Side-chain swaps in a minibinder against a 10.1 kDa protein

The target is a 10.1 kDa protein, or possibly one domain of it, with the sequence: MEESGIVGFTVTGAVEKVTDFRTAPFCSQAVFAQMLGLEDITEDVVRGWVETKTIPTAKIGRRRVVNLHRIRRDLDRGKSIFCQGDYDGD

The starting design is a 92-residue minibinder: HNHKGKSYSDEKKDEVVNKMDEMLKKVVKLAKEETEESAEKAIKIANKAQKLMEKAIENSDDEDFAQLLKSTLGAIVMKVNQLIEKVEEKQQ

Structure prediction before any mutation:
């Protein structure tokens, strides 16, 4: 019997570990679009940034993912504008 | 590329990442509906995503892959929690 009537939510065993986005080193392009929280930034826009080397990436297997560690480091060093080609040959 | 042990191939890793990203997209669509039914469906998806991630991590020694899956599950969980909060606000 479900007493609350409110939808219960349980993610067993690892919730605290899987929700720490502030330190995650990578994320998929879909995740990056969602985490930016801007209505006009879709996964297609992020894919364009990846293809034009506007943001840094890493490869995990065959998949190209967003390199959050590098983004954070560049921001900490004063980067405020991301342009096409910024991550060419990096 | 060696298959000694039970480590996932690059192709299998890509398949898992695609599945989890697809699950995120479904949760995002459900979050726009803001109904108790959509919240229940989103929770079921989050639980399936967790099981998929746990299995994939157990079958891989690739820490970068594990961290990637954890970030996607975290995004799914965040969206589900936001949906639950919205649904609860409407019930008041």
């Amino acid at each position: 019997m479900e007493e609350s009537g409110i939808v219960g939510f349980t993610v067993t065993g690892a919730v605290e570990k899987v929700t720490d986005f502030r330190t995650a080193p990578f994320c998929s392009q879909a995740v990056f679009a969602q985490m930016l929280g801007l209505e006009d930034i879709t996964e297609d826009v992020v894919r364009g940034w990846v293809e034009t080397k506007t943001i840094p990436t890493a490869k995990i297997g065959r998949r190209r993912v967003v390199n959050l560690h590098r983004i954070r480091r560049d921001l900490d060093r004063g980067k405020s504008i991301f342009c096409q080609g910024d991550y060419d040959g990096d | 590329h060696n298959h000694k042990g039970k480590s996932y191939s690059d192709e299998k890793k890509d398949e898992v990442v695609n599945k989890m990203d697809e699950m995120l997209k479904k949760v995002v669509k459900l979050a726009k509906e803001e109904t108790e039914e959509s919240a229940e469906k989103a929770i079921k998806i989050a639980n399936k995503a967790q099981k998929l991630m746990e299995k994939a991590i157990e079958n891989s020694d690739d820490e970068d892959f594990a961290q990637l899956l954890k970030s996607t599950l975290g995004a799914i969980v965040m969206k589900v929690n936001q949906l639950i909060e919205k649904v609860e606000e409407k019930q008041q």

All structures and binding effects reported here are predicted by computation, and none is measured.

The first mutant combines Q50K, T72I and E88K in the binder. Q50, in helix 2, lies against target V11 and T12 and hydrogen-bonds to the T12 backbone. In helix 3, T72 touches target V31 and E88 grazes target I6. The swaps leave the predicted hold on the target looser than for the starting design, which remains the running best. No reliable bound arrangement emerges, so the new contacts are unknown. Losing the Q50 hydrogen bond may contribute, but no swap is tested alone.

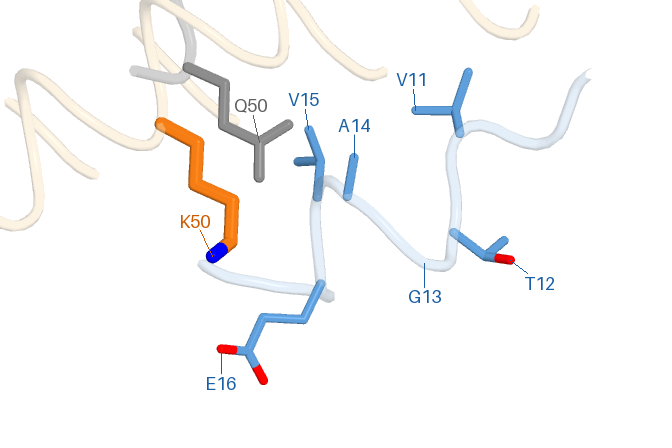
Q50K near target V11 and T12, with the old side chain in gray, the new one in orange and target residues in blue. The close-ups each come from a single predicted structure, whose polar contacts are dashed; the description keeps to bonds found in a majority of the models.

V17M changes a binder helix 1 residue that rests against target R63. Basically, the swap pushes predicted binding nowhere, and it is not kept. Methionine meets the same arginine, while binder A46 loses touch with target F9. The longer side chain finds no additional partner, which may be why it adds nothing.

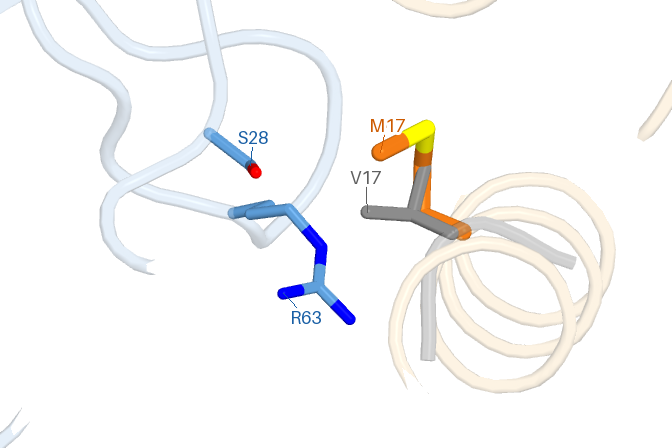
V17M with target S28 and R63.

E40M replaces a glutamate in binder helix 2 that has no lasting contact with the target. The predicted outcome is essentially no change in affinity, and the running best stands. Methionine does not engage the target either. Binder A46 and V80 both slip away from target F9 without evident cost, suggesting that those contacts are marginal.

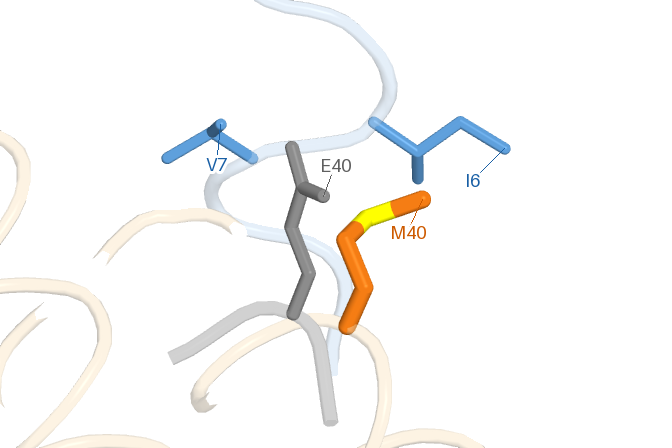
E40M with target I6 and V7.

The next mutant carries D10A, K25F and A75E. In binder helix 1, D10 touches target G61 and K25 forms a salt bridge with target E43, while A75 in helix 3 faces target V31. With these swaps in place, predicted binding is weaker than for the running best. The complex cannot be modelled with confidence. Removing a salt bridge and placing a carboxylate against a nonpolar valine are both plausible causes.

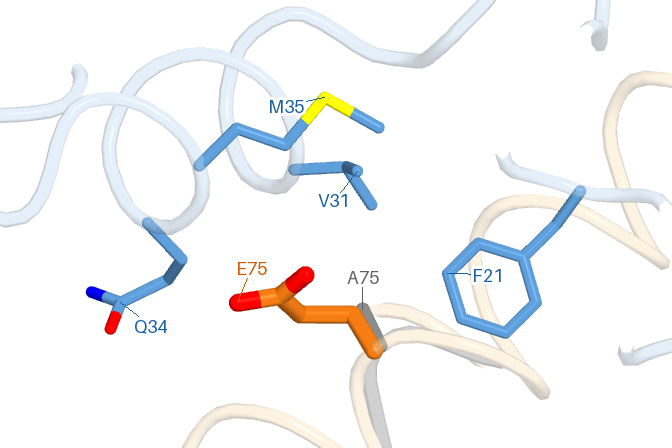
A75E with target F21, V31, Q34 and M35.

D14Y, M78I and V80T are made together. Binder D14, in helix 1, pairs with the positive charge of target R63. In helix 3, M78 has no persistent partner and V80 touches target F9. Once the swaps are introduced, the predicted interaction weakens sharply, and they are dropped. The model settles on no dependable placement. Tyrosine cannot replace the charge of aspartate, and threonine brings a hydroxyl to a nonpolar contact, though neither effect is isolated.

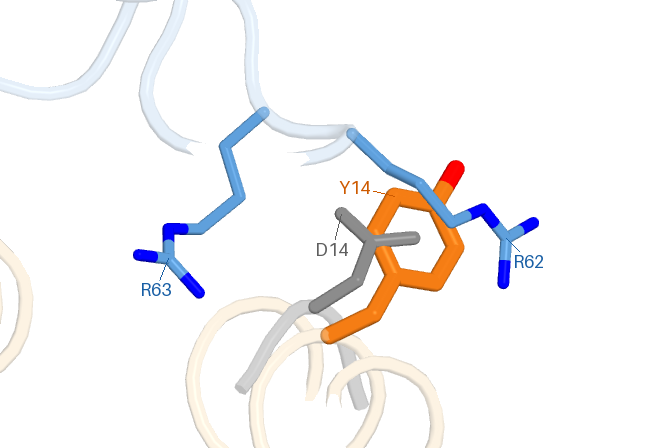
D14Y with target R62 and R63.

S71K alters a serine in binder helix 3 that hydrogen-bonds to the backbone of target F26. The swap leaves the modelled hold on the target looser than for the running best. Lysine bonds instead to the backbone of target F21 and touches target F21, A24, C27, M35 and L68, but its charge comes close to target R72. Binder A46 and V80 also lose target F9. Repulsion and the cost of burying a charge probably outweigh the added contact.

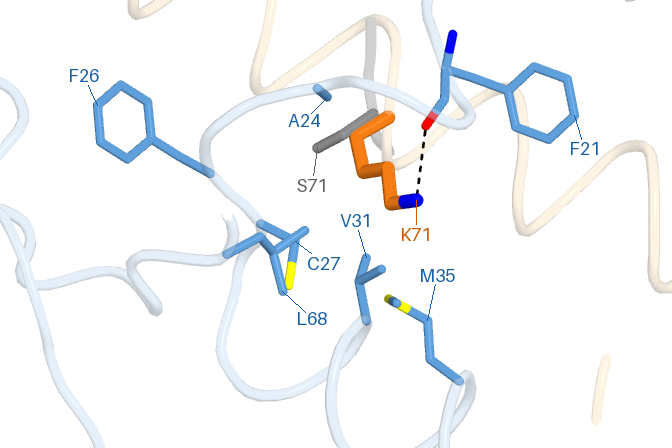
S71K with target F21, A24, F26, C27, M35 and L68.

Another mutant joins V17Q, Q50L and F65Q. Binder V17 touches target R63, binder Q50 engages target V11 and T12, and binder F65, in helix 3, leans on target I60. Basically, the swaps seem to push predicted binding downward, although the result is uncertain, and they are not kept. Q17 still meets the arginine, but L50 loses its partners and Q65 only brushes the isoleucine. A missing hydrogen bond or reduced nonpolar cover could account for a decline.

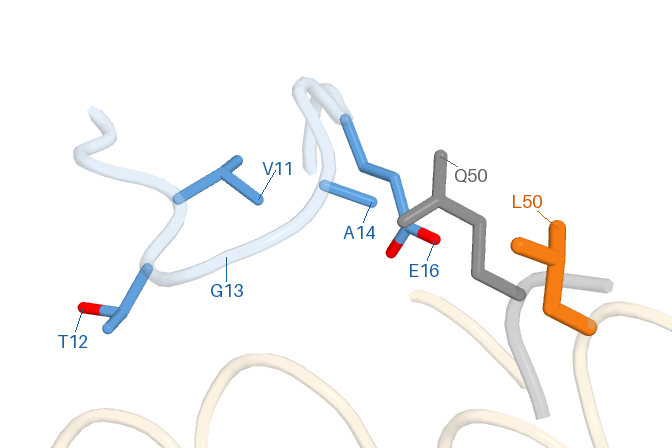
Q50L with target V11, T12, G13, A14 and E16.

K25R exchanges the binder lysine that forms a salt bridge with target E43. The predicted outcome is a gain of affinity, and this mutant becomes the running best. Arginine keeps the same salt bridge, so the contacts alone do not explain the gain. Its longer reach and its ability to offer paired hydrogen bonds to a carboxylate may give better geometry.

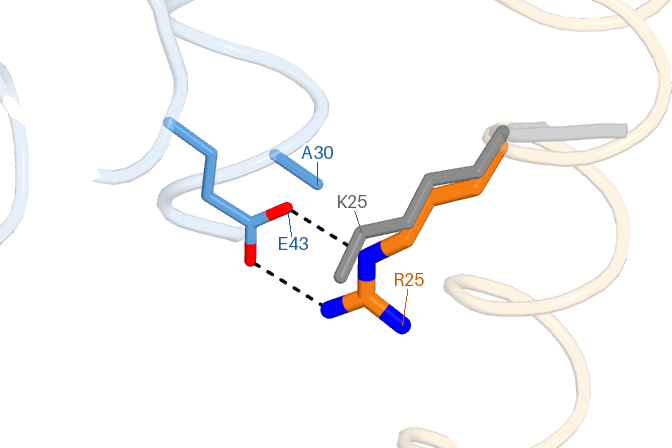
K25R with target A30 and E43.

L68F changes a leucine in binder helix 3 that nestles among target F26, C27, I60 and V65. With phenylalanine in place, predicted binding is far weaker than for the running best, so leucine stays. No trustworthy bound structure is obtained. Because the swap is made alone, the position is clearly sensitive in the model, and a rigid aromatic ring is probably the wrong size or shape for this pocket.

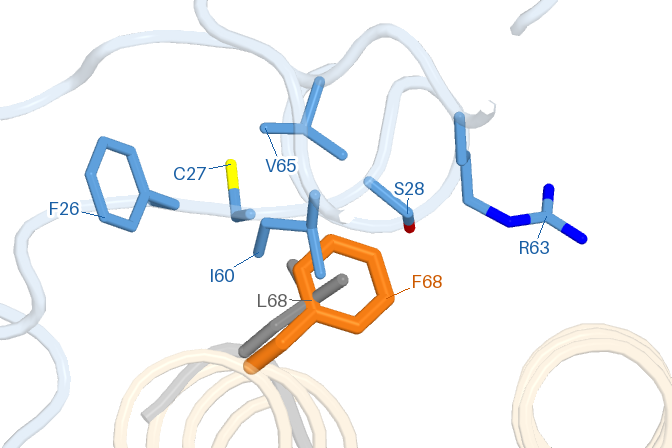
L68F with target F26, C27, I60 and V65.

A75M replaces the small binder side chain that touches only target V31. Once it is introduced, the predicted interaction strengthens, and the swap joins K25R in the running best. Methionine keeps that contact and extends to target F21, Q34 and M35. Its flexible, nonpolar chain appears to fill a largely hydrophobic hollow that alanine leaves empty.

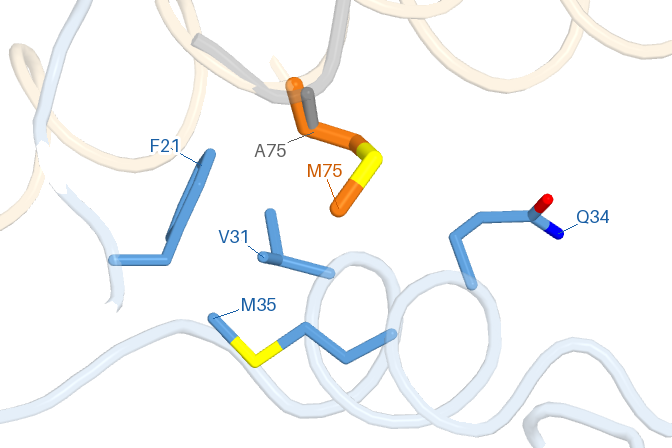
A75M with target F21, V31, Q34 and M35.

G74V, M75I and N81E all fall in binder helix 3. G74 skims target T19 and F21, M75 reaches target F21, V31, Q34 and M35, and N81 lightly touches target F9. The swaps leave the computed hold on the target looser, and the running best is unchanged. V74 now meets target V18 and F21, and E81 lies against target F9, but I75 falls short of target M35. Shorter reach may matter, as may adding β-branched residues, which suit helices less well than methionine does.

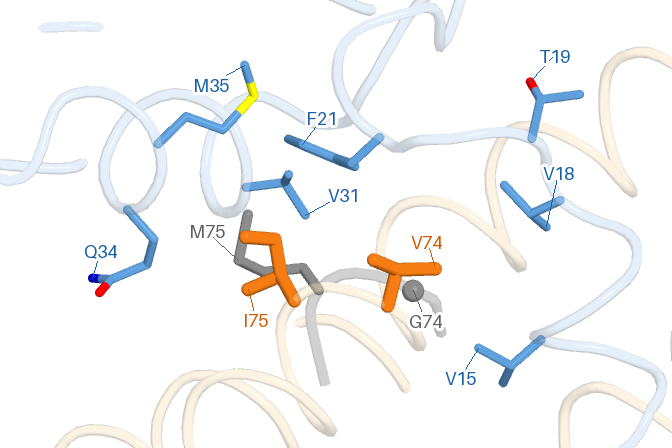
M75I and G74V with target V18, F21, V31, Q34 and M35.

Q67F, L68I and N81M lie along the same binder helix. Q67 contacts target F26, L68 occupies the pocket of target F26, C27, S28, I60 and V65, and N81 grazes target F9. Basically, this set pushes predicted binding steeply downward, and it is discarded. The binder has no well-defined position on the target. Together with L68F, the result hints that the pocket needs the shape of leucine, although the other two swaps could be responsible.

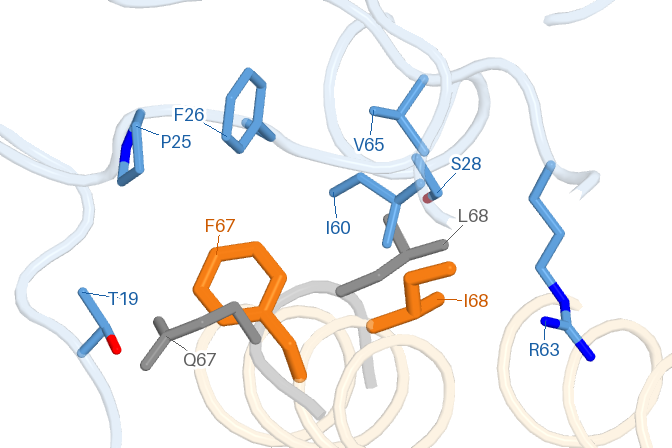
L68I and Q67F with target P25, F26, S28, I60 and V65.

K13I, E36V and L73Y alter binder helices 1, 2 and 3 respectively, at residues with no consistent target contact in the running best. The predicted outcome is a gain of affinity, and all three are carried forward. I13 brushes target I60, G61 and R63, while V36 and Y73 form no stable contact. Binder D10 gains contact with target R62, and binder D14 fits closer against target R63. Removing a positive charge near these arginines may help helix 1 settle, but this mutant cannot assign the credit.

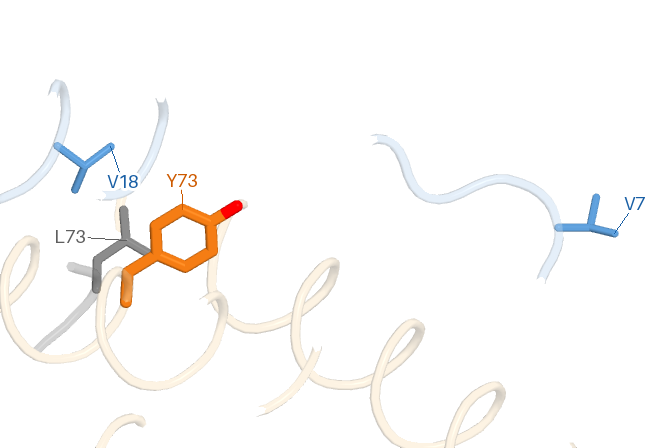
L73Y with target V7 and V18.

Y73L reverses one of those swaps, at a binder tyrosine with no regular target partner. With leucine restored, predicted binding is about the same as for the running best, which retains Y73. Leucine touches target V15 to no evident benefit. The preceding gain therefore probably comes from K13I, E36V or both.

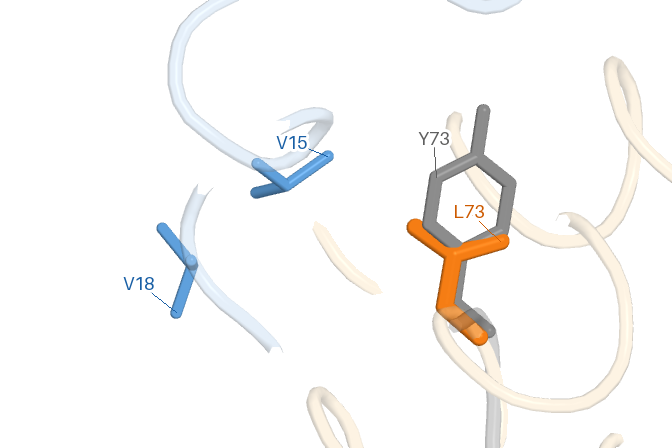
Y73L with target V15 and V18.

D64Q, S71H and K79L are combined in binder helix 3. D64 lies against target F26 and I60, S71 touches target C27, and K79 hydrogen-bonds to target Q34. Once the swaps are introduced, the predicted interaction weakens greatly, and none is kept. Q64 retains its partners, and H71 reaches target T19, F21 and A24 and bonds to the F26 backbone, but L79 loses the hydrogen bond and scarcely meets the glutamine. Binder D21 ends up near the like charge of target E43, and binder D14 and V80 lose close contact with target R63 and F9 respectively. As with S71K, a larger side chain at position 71 may displace the binder, though the lost bond could also count.

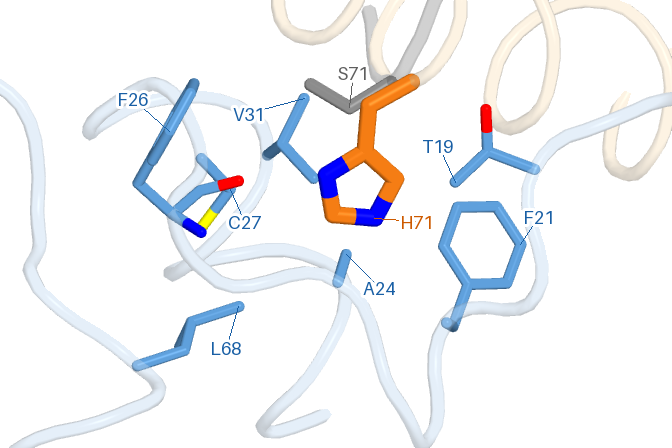
S71H with target T19, F21, A24, F26 and C27.

V87E changes a valine near the end of binder helix 3 that only skims target I6. The swap leaves the predicted hold on the target about as it was, and it is not adopted. Glutamate makes no sustained contact, and the position seems too peripheral for this to matter.

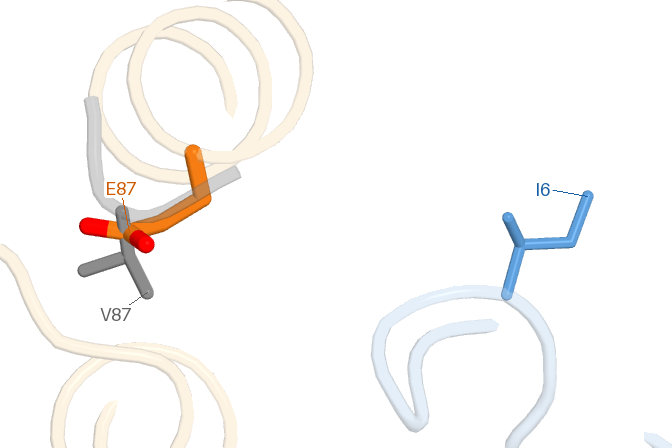
V87E with target I6.

The best design overall carries K13I, K25R, E36V, L73Y and A75M. It is predicted to bind far better than the starting design, with a confidently modelled interface, and its sequence is: HNHKGKSYSDEKIDEVVNKMDEMLRKVVKLAKEETVESAEKAIKIANKAQKLMEKAIENSDDEDFAQLLKSTYGMIVMKVNQLIEKVEEKQQ

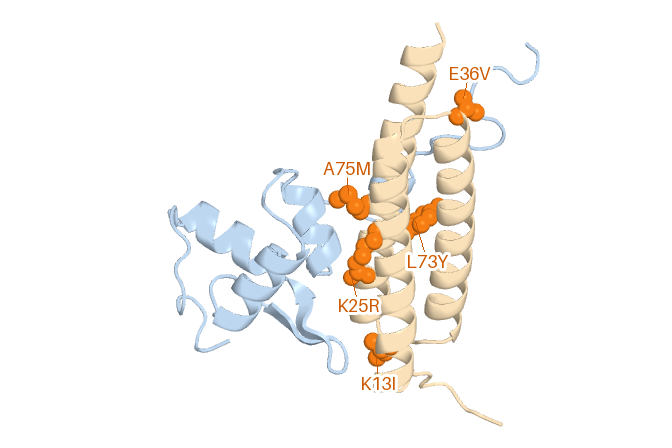
The whole final complex, with the target in pale blue, the binder in pale orange and the side chains that differ from the start as orange spheres.

The predictions favor a closely fitted nonpolar center on binder helix 3. Position 68 does best as leucine in the pocket of target F26, C27, I60 and V65, with binder F65 alongside against target I60. Position 75 favors a long, flexible methionine that reaches target F21, V31, Q34 and M35, while position 71 appears to need a small residue such as serine. Binder I43, V77 and I84 add nonpolar cover over target F9.

Around this center, the models favor complementary polar groups. Binder R25 pairs with target E43, and binder D14 with target R62 and R63, with uncharged I13 nearby as a possible aid. Binder N18, D21 and K79 hydrogen-bond to target R63, S28 and Q34 respectively. The predictions argue against phenylalanine at binder position 68 and lysine at 71. Less certainly, because the evidence comes from combined swaps, they also disfavor histidine at 71, an acidic or branched residue at 75, and losing the polar side chains at 14, 25 and 79. Extra contacts appear to help only when the side chain suits the site in shape and charge.